Mutational series of a minibinder against a Chloroflexota oxidoreductase

The target is a deazaflavin-dependent oxidoreductase of the nitroreductase family, from a Chloroflexota bacterium: MTSDYAEFTRMLMDDIRSHGAVTTGPMAGRPLMILTTTGARTGQERTAIVTYTRDADRYVIAASKSGAPTNPAWYYNLQANPEVTVELGGEKLRAHARVTSGAERDRLWKQHAEERPEFREYPKMTDRVIPMILLERID

The starting design is an 84-residue minibinder: NPYKMKKKEAKKKALKLIKQIEKILKKGKGDPDKFFLLIAKLLVVFRKNLTEKEQDEELKNYPYAKKFMKAYTKAFDKGYIDIQ

Co-folded model of the target and the binder:
């Protein structure tokens, strides 16, 4: 049976939760987290699977949305409520999300795109400056 | 604009990328960094040069790539994934 988008997403989440990482298919070994934010409008939990890199003890995520002209919903959610949940590596942890700017944002972008070269393609599709977010563990 | 090109050239480039993606998906394993770089490059060609109908036409003979792109873009549009 051909997978629909819900089955695709569920398989990735199940793998991350069960094995700490995606273990099969073309995404196996990619650094993916489950990010849970509080909906800015609804107050309800919203989950997304997001690629990450590291900056020392912190996690770095990009609001790239594959070069789409608008930011992802989780970007707005974490600005409204910066305490988020992160699931990766067999752990579930609380983190404080901080949107970076200026030279700090540019450093994190460069670092992220060096490690994940596909990210260099996304600015080609949009004039939006892709926000870079630091996630620092609270607990 | 270095990412805009003639339609004929865009279709050839898209097809070349689609074939590589199809091979990886059909094999069921591969380098995830290479896989996602191919997807990103295809999205650039698609979004800058081809209509949705033209994109579907280039994918029609590549069932693994077609299925992945449909599921991926829908999950992405719904906000469930942001892995590129």
């Amino acid at each position: 049976m051909t997978s629909d988008y819900a089955e695709f997403t569920r398989m990735l989440m199940d793998d991350i939760r069960s094995h700490g990482a995606v273990t099969t298919g073309p995404m196996a070994g990619r650094p993916l987290m489950i990010l849970t934010t509080t909906g800015a409008r609804t107050g309800q939990e919203r989950t997304a699977i997001v690629t990450y890199t590291r900056d020392a003890d912190r996690y770095v995520i990009a609001a790239s949305k594959s070069g789409a002209p608008t930011n992802p919903a989780w970007y707005y959610n974490l600005q409204a409520n910066p305490e988020v949940t992160v699931e990766l590596g067999g752990e579930k942890l609380r983190a404080h999300a901080r949107v970076t700017s200026g030279a700090e944002r540019d450093r994190l972008w460069k670092q992220h795109a060096e490690e994940r070269p596909e990210f260099r393609e996304y600015p080609k599709m949009t004039d939006r400056v892709i926000p870079m977010i630091l996630l620092e563990r609270i607990d | 604009n270095p990412y805009k090109m003639k339609k004929k050239e865009a279709k050839k480039k898209a097809l070349k990328l689609i074939k590589q993606i199809e091979k990886i998906l059909k094999k069921g394993k591969g380098d995830p960094d290479k896989f996602f770089l191919l997807i990103a490059k295809l999205l650039v060609v698609f979004r800058k040069n081809l209509t949705e109908k033209e994109q579907d036409e280039e994918l029609k003979n590549y069932p693994y790539a077609k299925k992945f792109m449909k599921a991926y873009t829908k999950a992405f549009d719904k906000g469930y994934i942001d892995i590129q």

The site spans helices, loops and a strand. Binder helix 2 lies across target P26, M27 and R30 and the helical residues E118, E121, Y122, K124 and M125. Binder helix 4 meets target Y5 and F8 and the loop at K65 and S66. The binder's tail, residues 80 to 84, pairs backbone to backbone with the target strand at I49 and T51 and ends near target S64.

Every statement about binding here comes from a prediction, with structures and outcomes alike computed rather than measured. Mutations are always in the binder, and each design is built on, and compared with, the best design so far.

Design 1. I83->V shortens a tail residue that touches target M27, L32 and I49 and hydrogen-bonds through its backbone to target R30 and T51. By the model, binding is about as likely as before, so the starting design stays. Valine keeps all these contacts except M27, which suggests that the missing methyl group matters little.

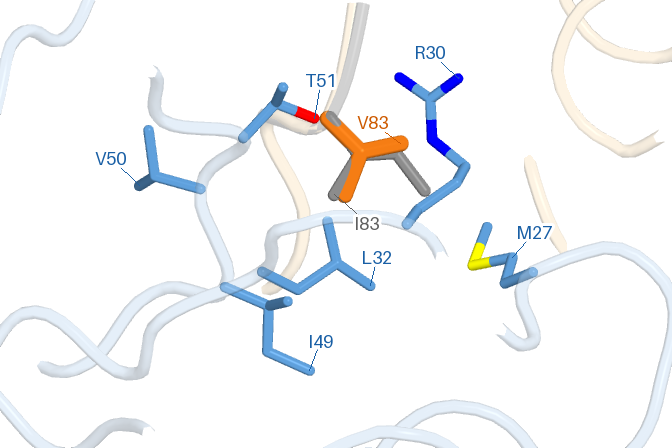
I83->V near target M27, L32 and I49, with the old side chain gray, the new one orange and target residues blue. Here and below, any dashes link polar atoms that lie close in one sampled model; a bond that most other predictions lack is treated as absent in the text.

Design 2. L43->K replaces a leucine resting on target M125, and F68->V removes a ring touching target F8 and M27. The predicted chance of binding hardly moves, and neither is kept. Binder K43 still reaches target M125 and adds a hydrogen bond to target S66, while V68 has no lasting contact. A gain may offset a loss, or both may be small.

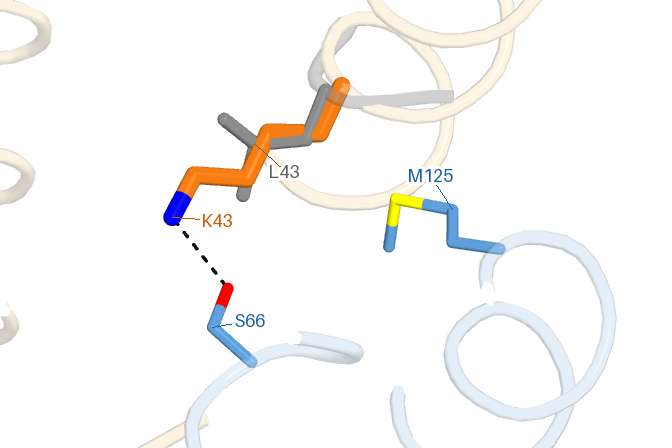
L43->K with target S66 and M125.

Design 3. F76->V changes a helix 4 residue lying against target K65 and S66. This design is more likely to bind, by the model, and becomes the best design so far. Valine touches only K65, and the tail's contacts shift: binder D82 gains target V50 and a hydrogen bond to S64, while binder D82, I83 and Q84 each lose a hydrogen bond. A smaller side chain plausibly fits better beside this polar loop.

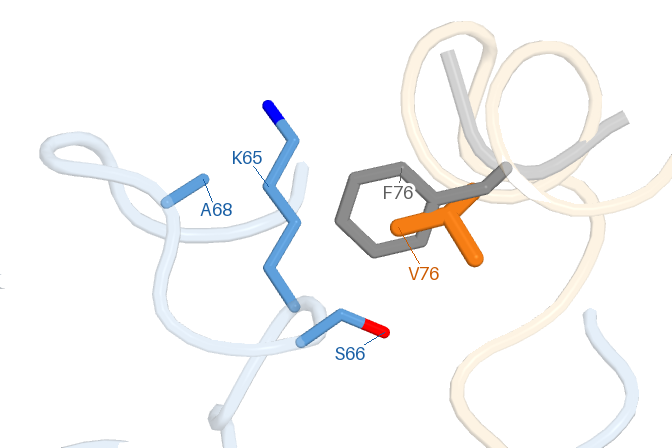
F76->V with target K65, S66 and A68.

Design 4. P32->I replaces a proline touching target M27 and R30, and K41->R changes the partner in a salt bridge with target E121. The model finds binding less likely, and both are dropped. Isoleucine adds target G29 and arginine keeps the bridge, but binder D33 loses its salt bridge to target R30. Proline's rigidity may help position this end of helix 2, though the two mutations are not separated.

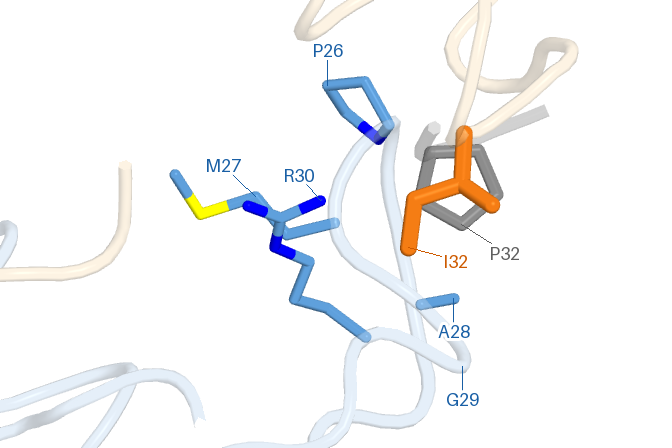
P32->I with the target loop from P26 to R30.

Design 5. V44->F enlarges a residue set among target E121, K124 and M125, and Y80->V shrinks one lying on target Y5 and T9. The pair lowers the predicted likelihood of binding and is not retained. Binder V80 keeps the tyrosine's contacts, including backbone pairing with target I49. Binder F44 no longer touches target E121, which also loses its salt bridge with binder K41. The ring may crowd helix 2, although the smaller surface at position 80 could contribute.

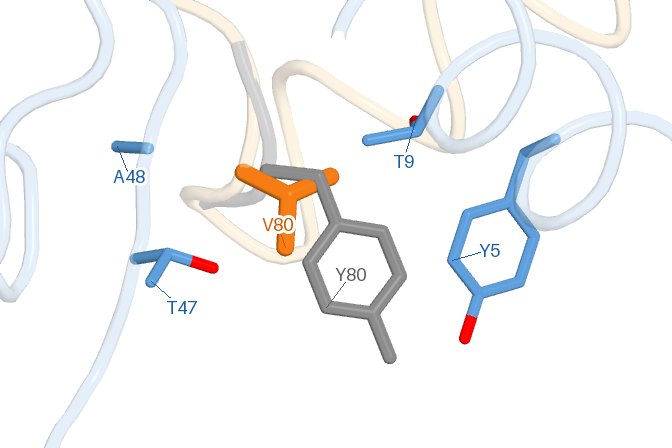
Y80->V with target Y5, T9, T47 and A48.

Design 6. V76->G removes the side chain touching target K65, and K78->R alters one resting on target Y5. Binding becomes less likely in the model, so design 3 stands. Glycine only grazes K65, arginine adds a hydrogen bond to Y5, and binder Y72 loses its hydrogen bond to target S66. Glycine may sacrifice both packing and helix stability, but a cost from arginine cannot be excluded.

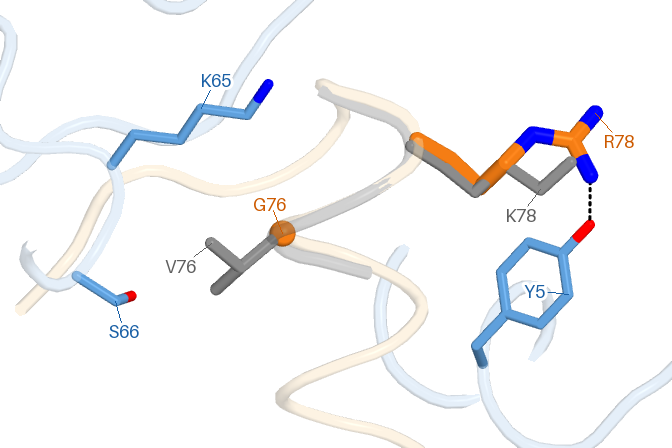
K78->R and V76->G with target Y5, K65 and S66.

Design 7. F36->L replaces a ring that spans target M27, R30 and E118. The model sees no real difference, and phenylalanine stays. Leucine holds R30 and E118 but gives up M27, which binder I83 now touches. An aliphatic side chain seems able to do much of the ring's work.

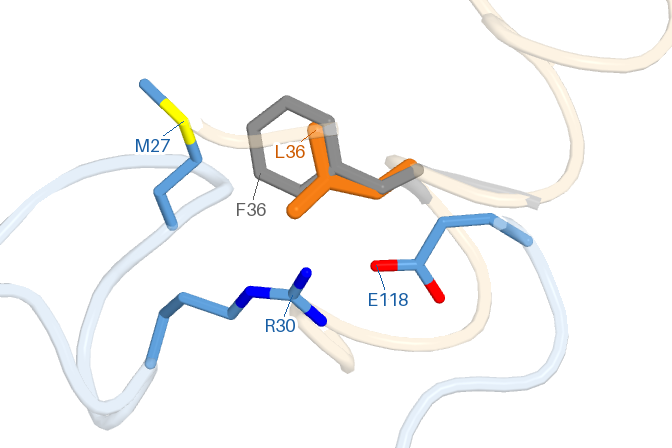
F36->L with target M27, R30 and E118.

Design 8. I24->F enlarges a residue at the fringe of target P26, and K78->E reverses the charge beside target Y5. The result is less likely to bind, by the model, and is set aside. Phenylalanine now meets P26, and glutamate keeps Y5 while its backbone hydrogen-bonds to target R46. Binder P32 and D82 lose target M27 and V50, respectively. These mixed changes do not clearly explain the decline.

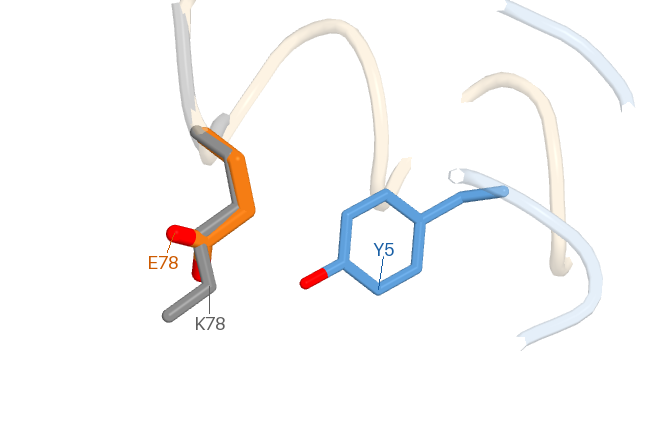
K78->E with target Y5.

Design 9. I83->F replaces the isoleucine touching target L32 and I49. Predicted binding is about the same, and the mutation is not carried forward. The ring keeps both contacts and reaches target F8, L12 and M27, but the backbone hydrogen bond to target R30 disappears. With design 1, this suggests a hydrophobic pocket that accepts several sizes without rewarding bulk.

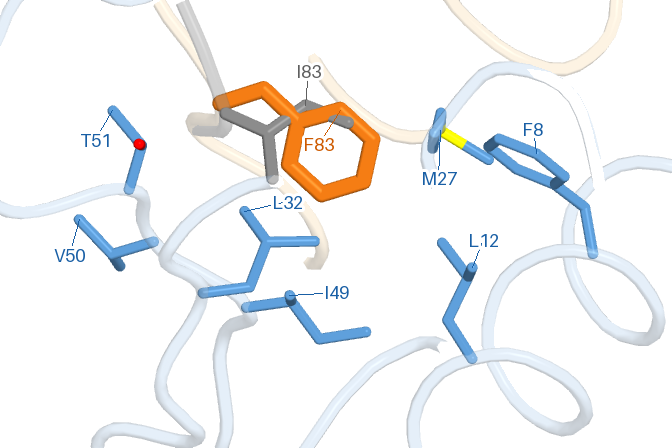
I83->F with target F8, L12, M27, L32 and I49.

Design 10. Y3->W enlarges a ring near the binder's N terminus that leans on target K124. The modelled likelihood of binding holds level, and tyrosine remains. Tryptophan makes no persistent contact with the target, so this peripheral interaction appears dispensable.

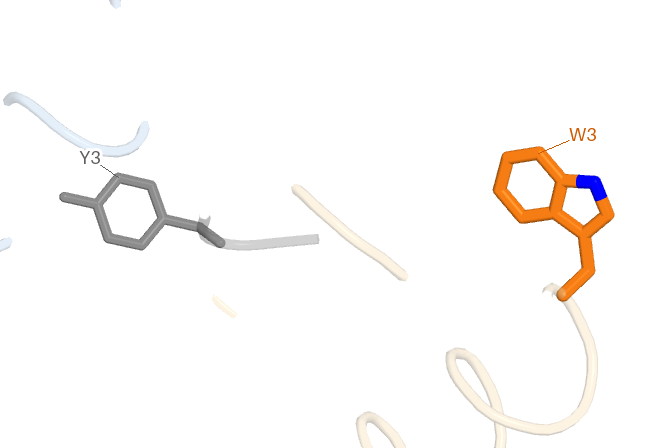
Y3->W with the old binder laid onto the new pose and no target residue close enough to draw.

Design 11. P32->W replaces the proline against target M27 and R30, and R47->H replaces an arginine that touches target M125 and hydrogen-bonds to the backbone of target S66. The model rates this design less likely to bind, and neither mutation is kept. Tryptophan lies on target G25 and P26 instead, and histidine bonds to the backbone of M125 rather than S66. As in design 4, binder D33 loses target R30. Either the proline's shape or the arginine's reach could be what is missed.

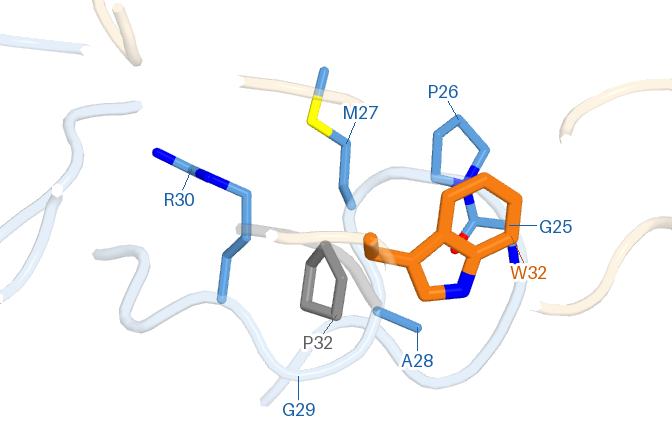
P32->W with the target loop from G25 to R30.

Design 12. Y3->F removes the hydroxyl from the ring beside target K124. Binding is predicted to be neither more nor less likely, and design 3 remains the reference. Phenylalanine preserves the contact, implying little role for the hydroxyl.

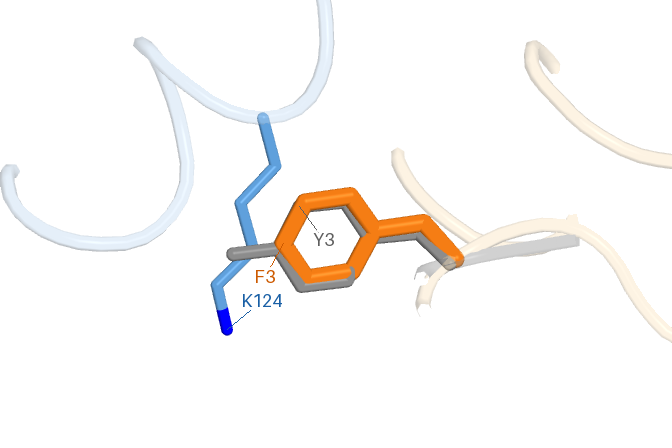
Y3->F with target K124.

Design 13. G30->Q adds a side chain to a loop residue that skims target P26, and L37->H replaces a leucine touching target E118. The computed chance of binding falls, and both are discarded. Glutamine finds no stable partner. Histidine contacts target P117, E118 and E121 and hydrogen-bonds to E121, whose salt bridge with binder K41 is lost. Histidine may compete for that glutamate, or the binder loop may need glycine's flexibility.

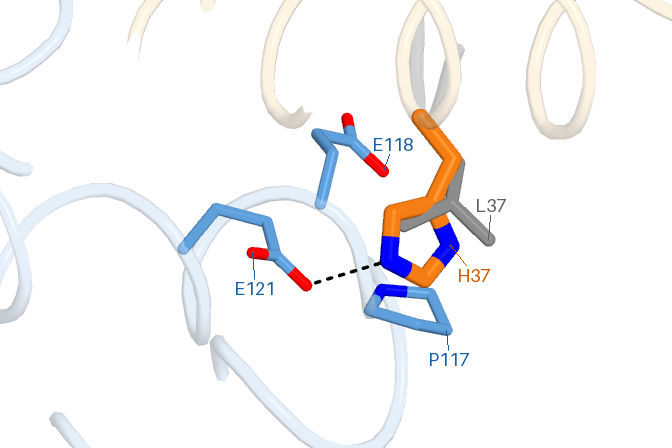
L37->H with target P117, E118 and E121.

Design 14. D82->V replaces an aspartate that touches target V50 and hydrogen-bonds to target S64 and the K65 backbone. Q84->G removes a terminal side chain that rests on, and hydrogen-bonds to, target Y122. Together they make binding more likely, by the model, giving a new best design so far. Valine preserves the strand pairing and meets target S64, P72 and W74, while glycine keeps a backbone bond to S64. Less crowding at the terminus or new nonpolar contact could be responsible.

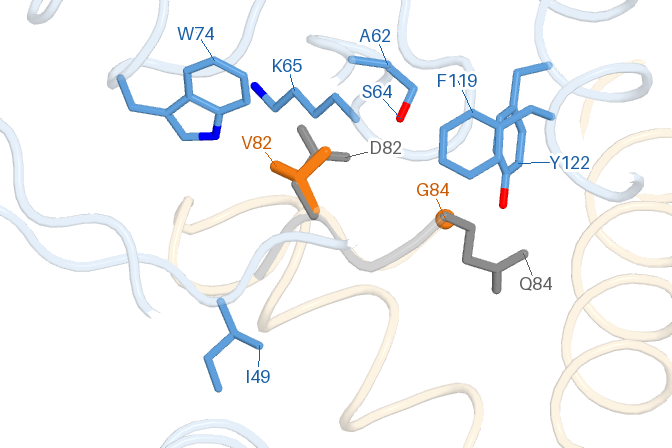
D82->V and Q84->G with target I49, S64, K65, W74 and Y122.

Design 15. I81->L alters a residue touching target F8, and G84->S extends the glycine bonded to target S64. The prediction is essentially unchanged, so design 14 stays. Leucine adds target T9 and I49, while serine touches target E118 and gains hydrogen bonds to target S66 and Y122. The extra contacts bring no evident benefit, perhaps because the polar ones merely replace bonds to water.

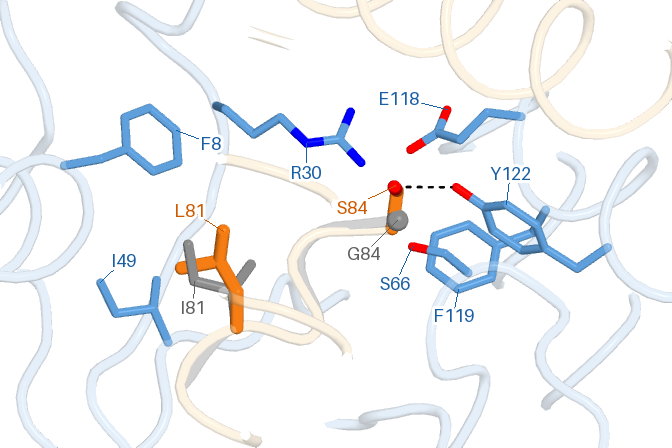
G84->S and I81->L with target F8, I49, S66, E118 and Y122.

Design 16. I24->L changes a helix 1 residue that scarcely reaches target P26. The model judges binding about equally likely, and isoleucine is retained. Leucine is just as marginal a contact, which probably explains the small effect.

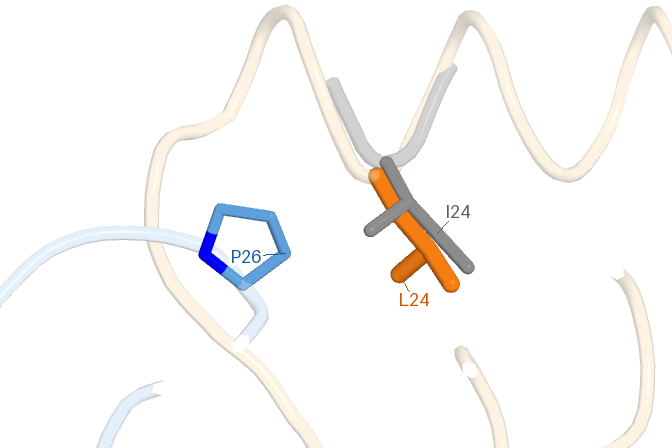
I24->L with target P26.

Design 17. K48->I replaces a lysine that only brushes target K124 and M125, and V82->D restores aspartate where valine touches target S64, P72 and W74. The model makes this design more likely to bind, and both mutations are carried forward. Isoleucine is only just in reach of K124. Aspartate recovers its hydrogen bonds to target S64 and the K65 backbone and touches V50 and W74. Those bonds may help, as may removing a positive charge near K124. Since position 82 changes in opposite directions here and in design 14, each time with a partner mutation, neither residue is shown to be superior.

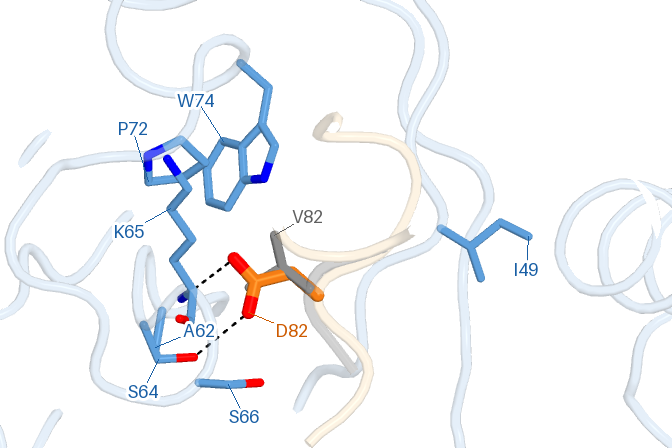
V82->D with target I49, S64, K65, P72 and W74.

Design 18. K27->A trims a helix 1 lysine that has no sustained contact with the target. The predicted likelihood of binding stays much the same, and the mutation is left out. Alanine makes no steady contact either, consistent with a position outside the interface.

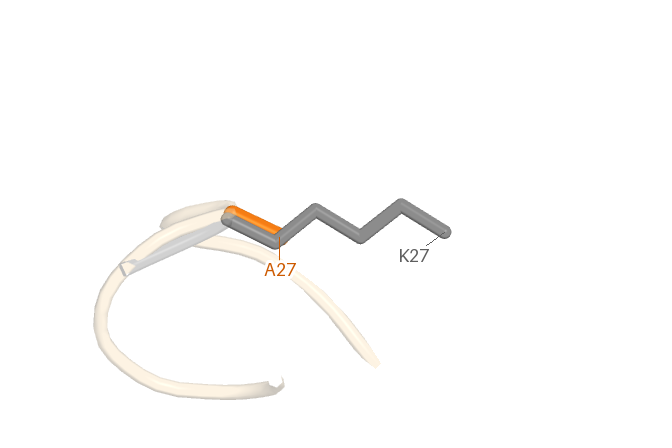
K27->A, with no target residue close enough to draw.

Design 19. Y80->M replaces the ring lying on target Y5 and T9. By the model, this design is about as likely to bind as design 17, and tyrosine stays. Methionine keeps both contacts and the backbone bond to target I49, and adds target A6. A long, flexible nonpolar side chain can apparently stand in for the ring.

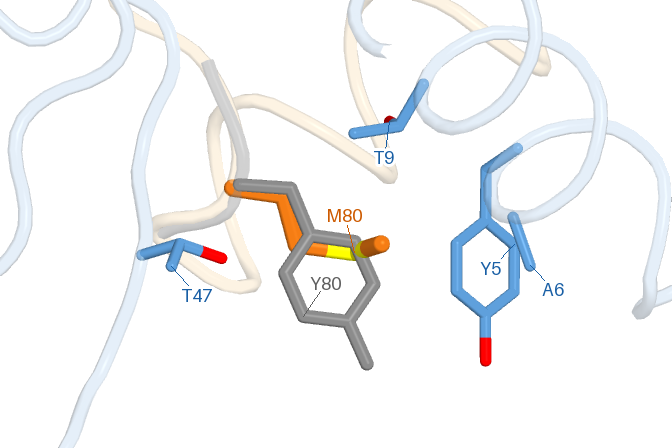
Y80->M with target Y5, A6, T9 and T47.

Design 17 is the best overall and differs from the start by K48->I, F76->V and Q84->G. By the model, it is far more likely to bind than the starting design, and its interface is predicted with confidence. Its sequence is: NPYKMKKKEAKKKALKLIKQIEKILKKGKGDPDKFFLLIAKLLVVFRINLTEKEQDEELKNYPYAKKFMKAYTKAVDKGYIDIG

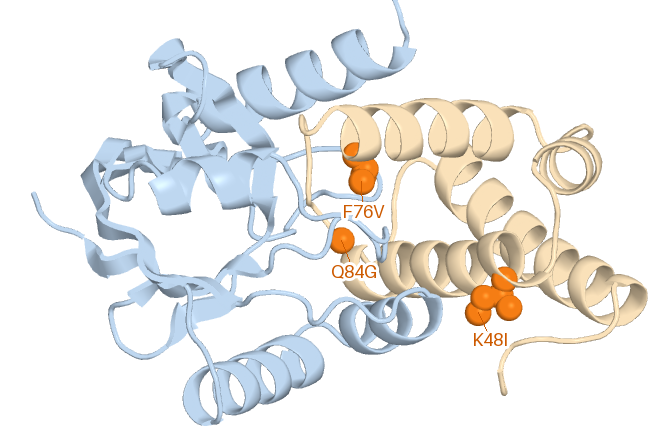
The final complex, with the target pale blue, the binder pale orange and side chains that differ from the start as orange spheres.

The predictions favor a binder whose tail pairs with the target strand at I49 and T51. Binder position 80 suits tyrosine or methionine against target Y5 and T9, position 81 an aliphatic residue on target F8, and position 83 a hydrophobic residue of variable size against target L32 and I49. Aspartate at binder 82 bonds to the target loop at S64 and K65, although valine is also accommodated. Small residues are favored beside that loop: valine rather than phenylalanine at binder 76, the only gain traced to a single mutation, and glycine or serine at 84.

Along helix 2, the favored design sets binder F36, L37, A40, L43 and V44 against the target surface from E118 to M125, with an uncharged residue at binder 48 near target K124. Polar links flank this patch, from binder D33 to target R30, binder K41 to target E121 and binder R47 to the target S66 backbone. Designs that lose either salt bridge fare worse in the model. The predictions also caution against replacing binder P32 or K78, and against glycine at 76, phenylalanine at 44 or histidine at 37, though each warning rests on paired mutations. Added contacts alone do not reliably improve predicted binding.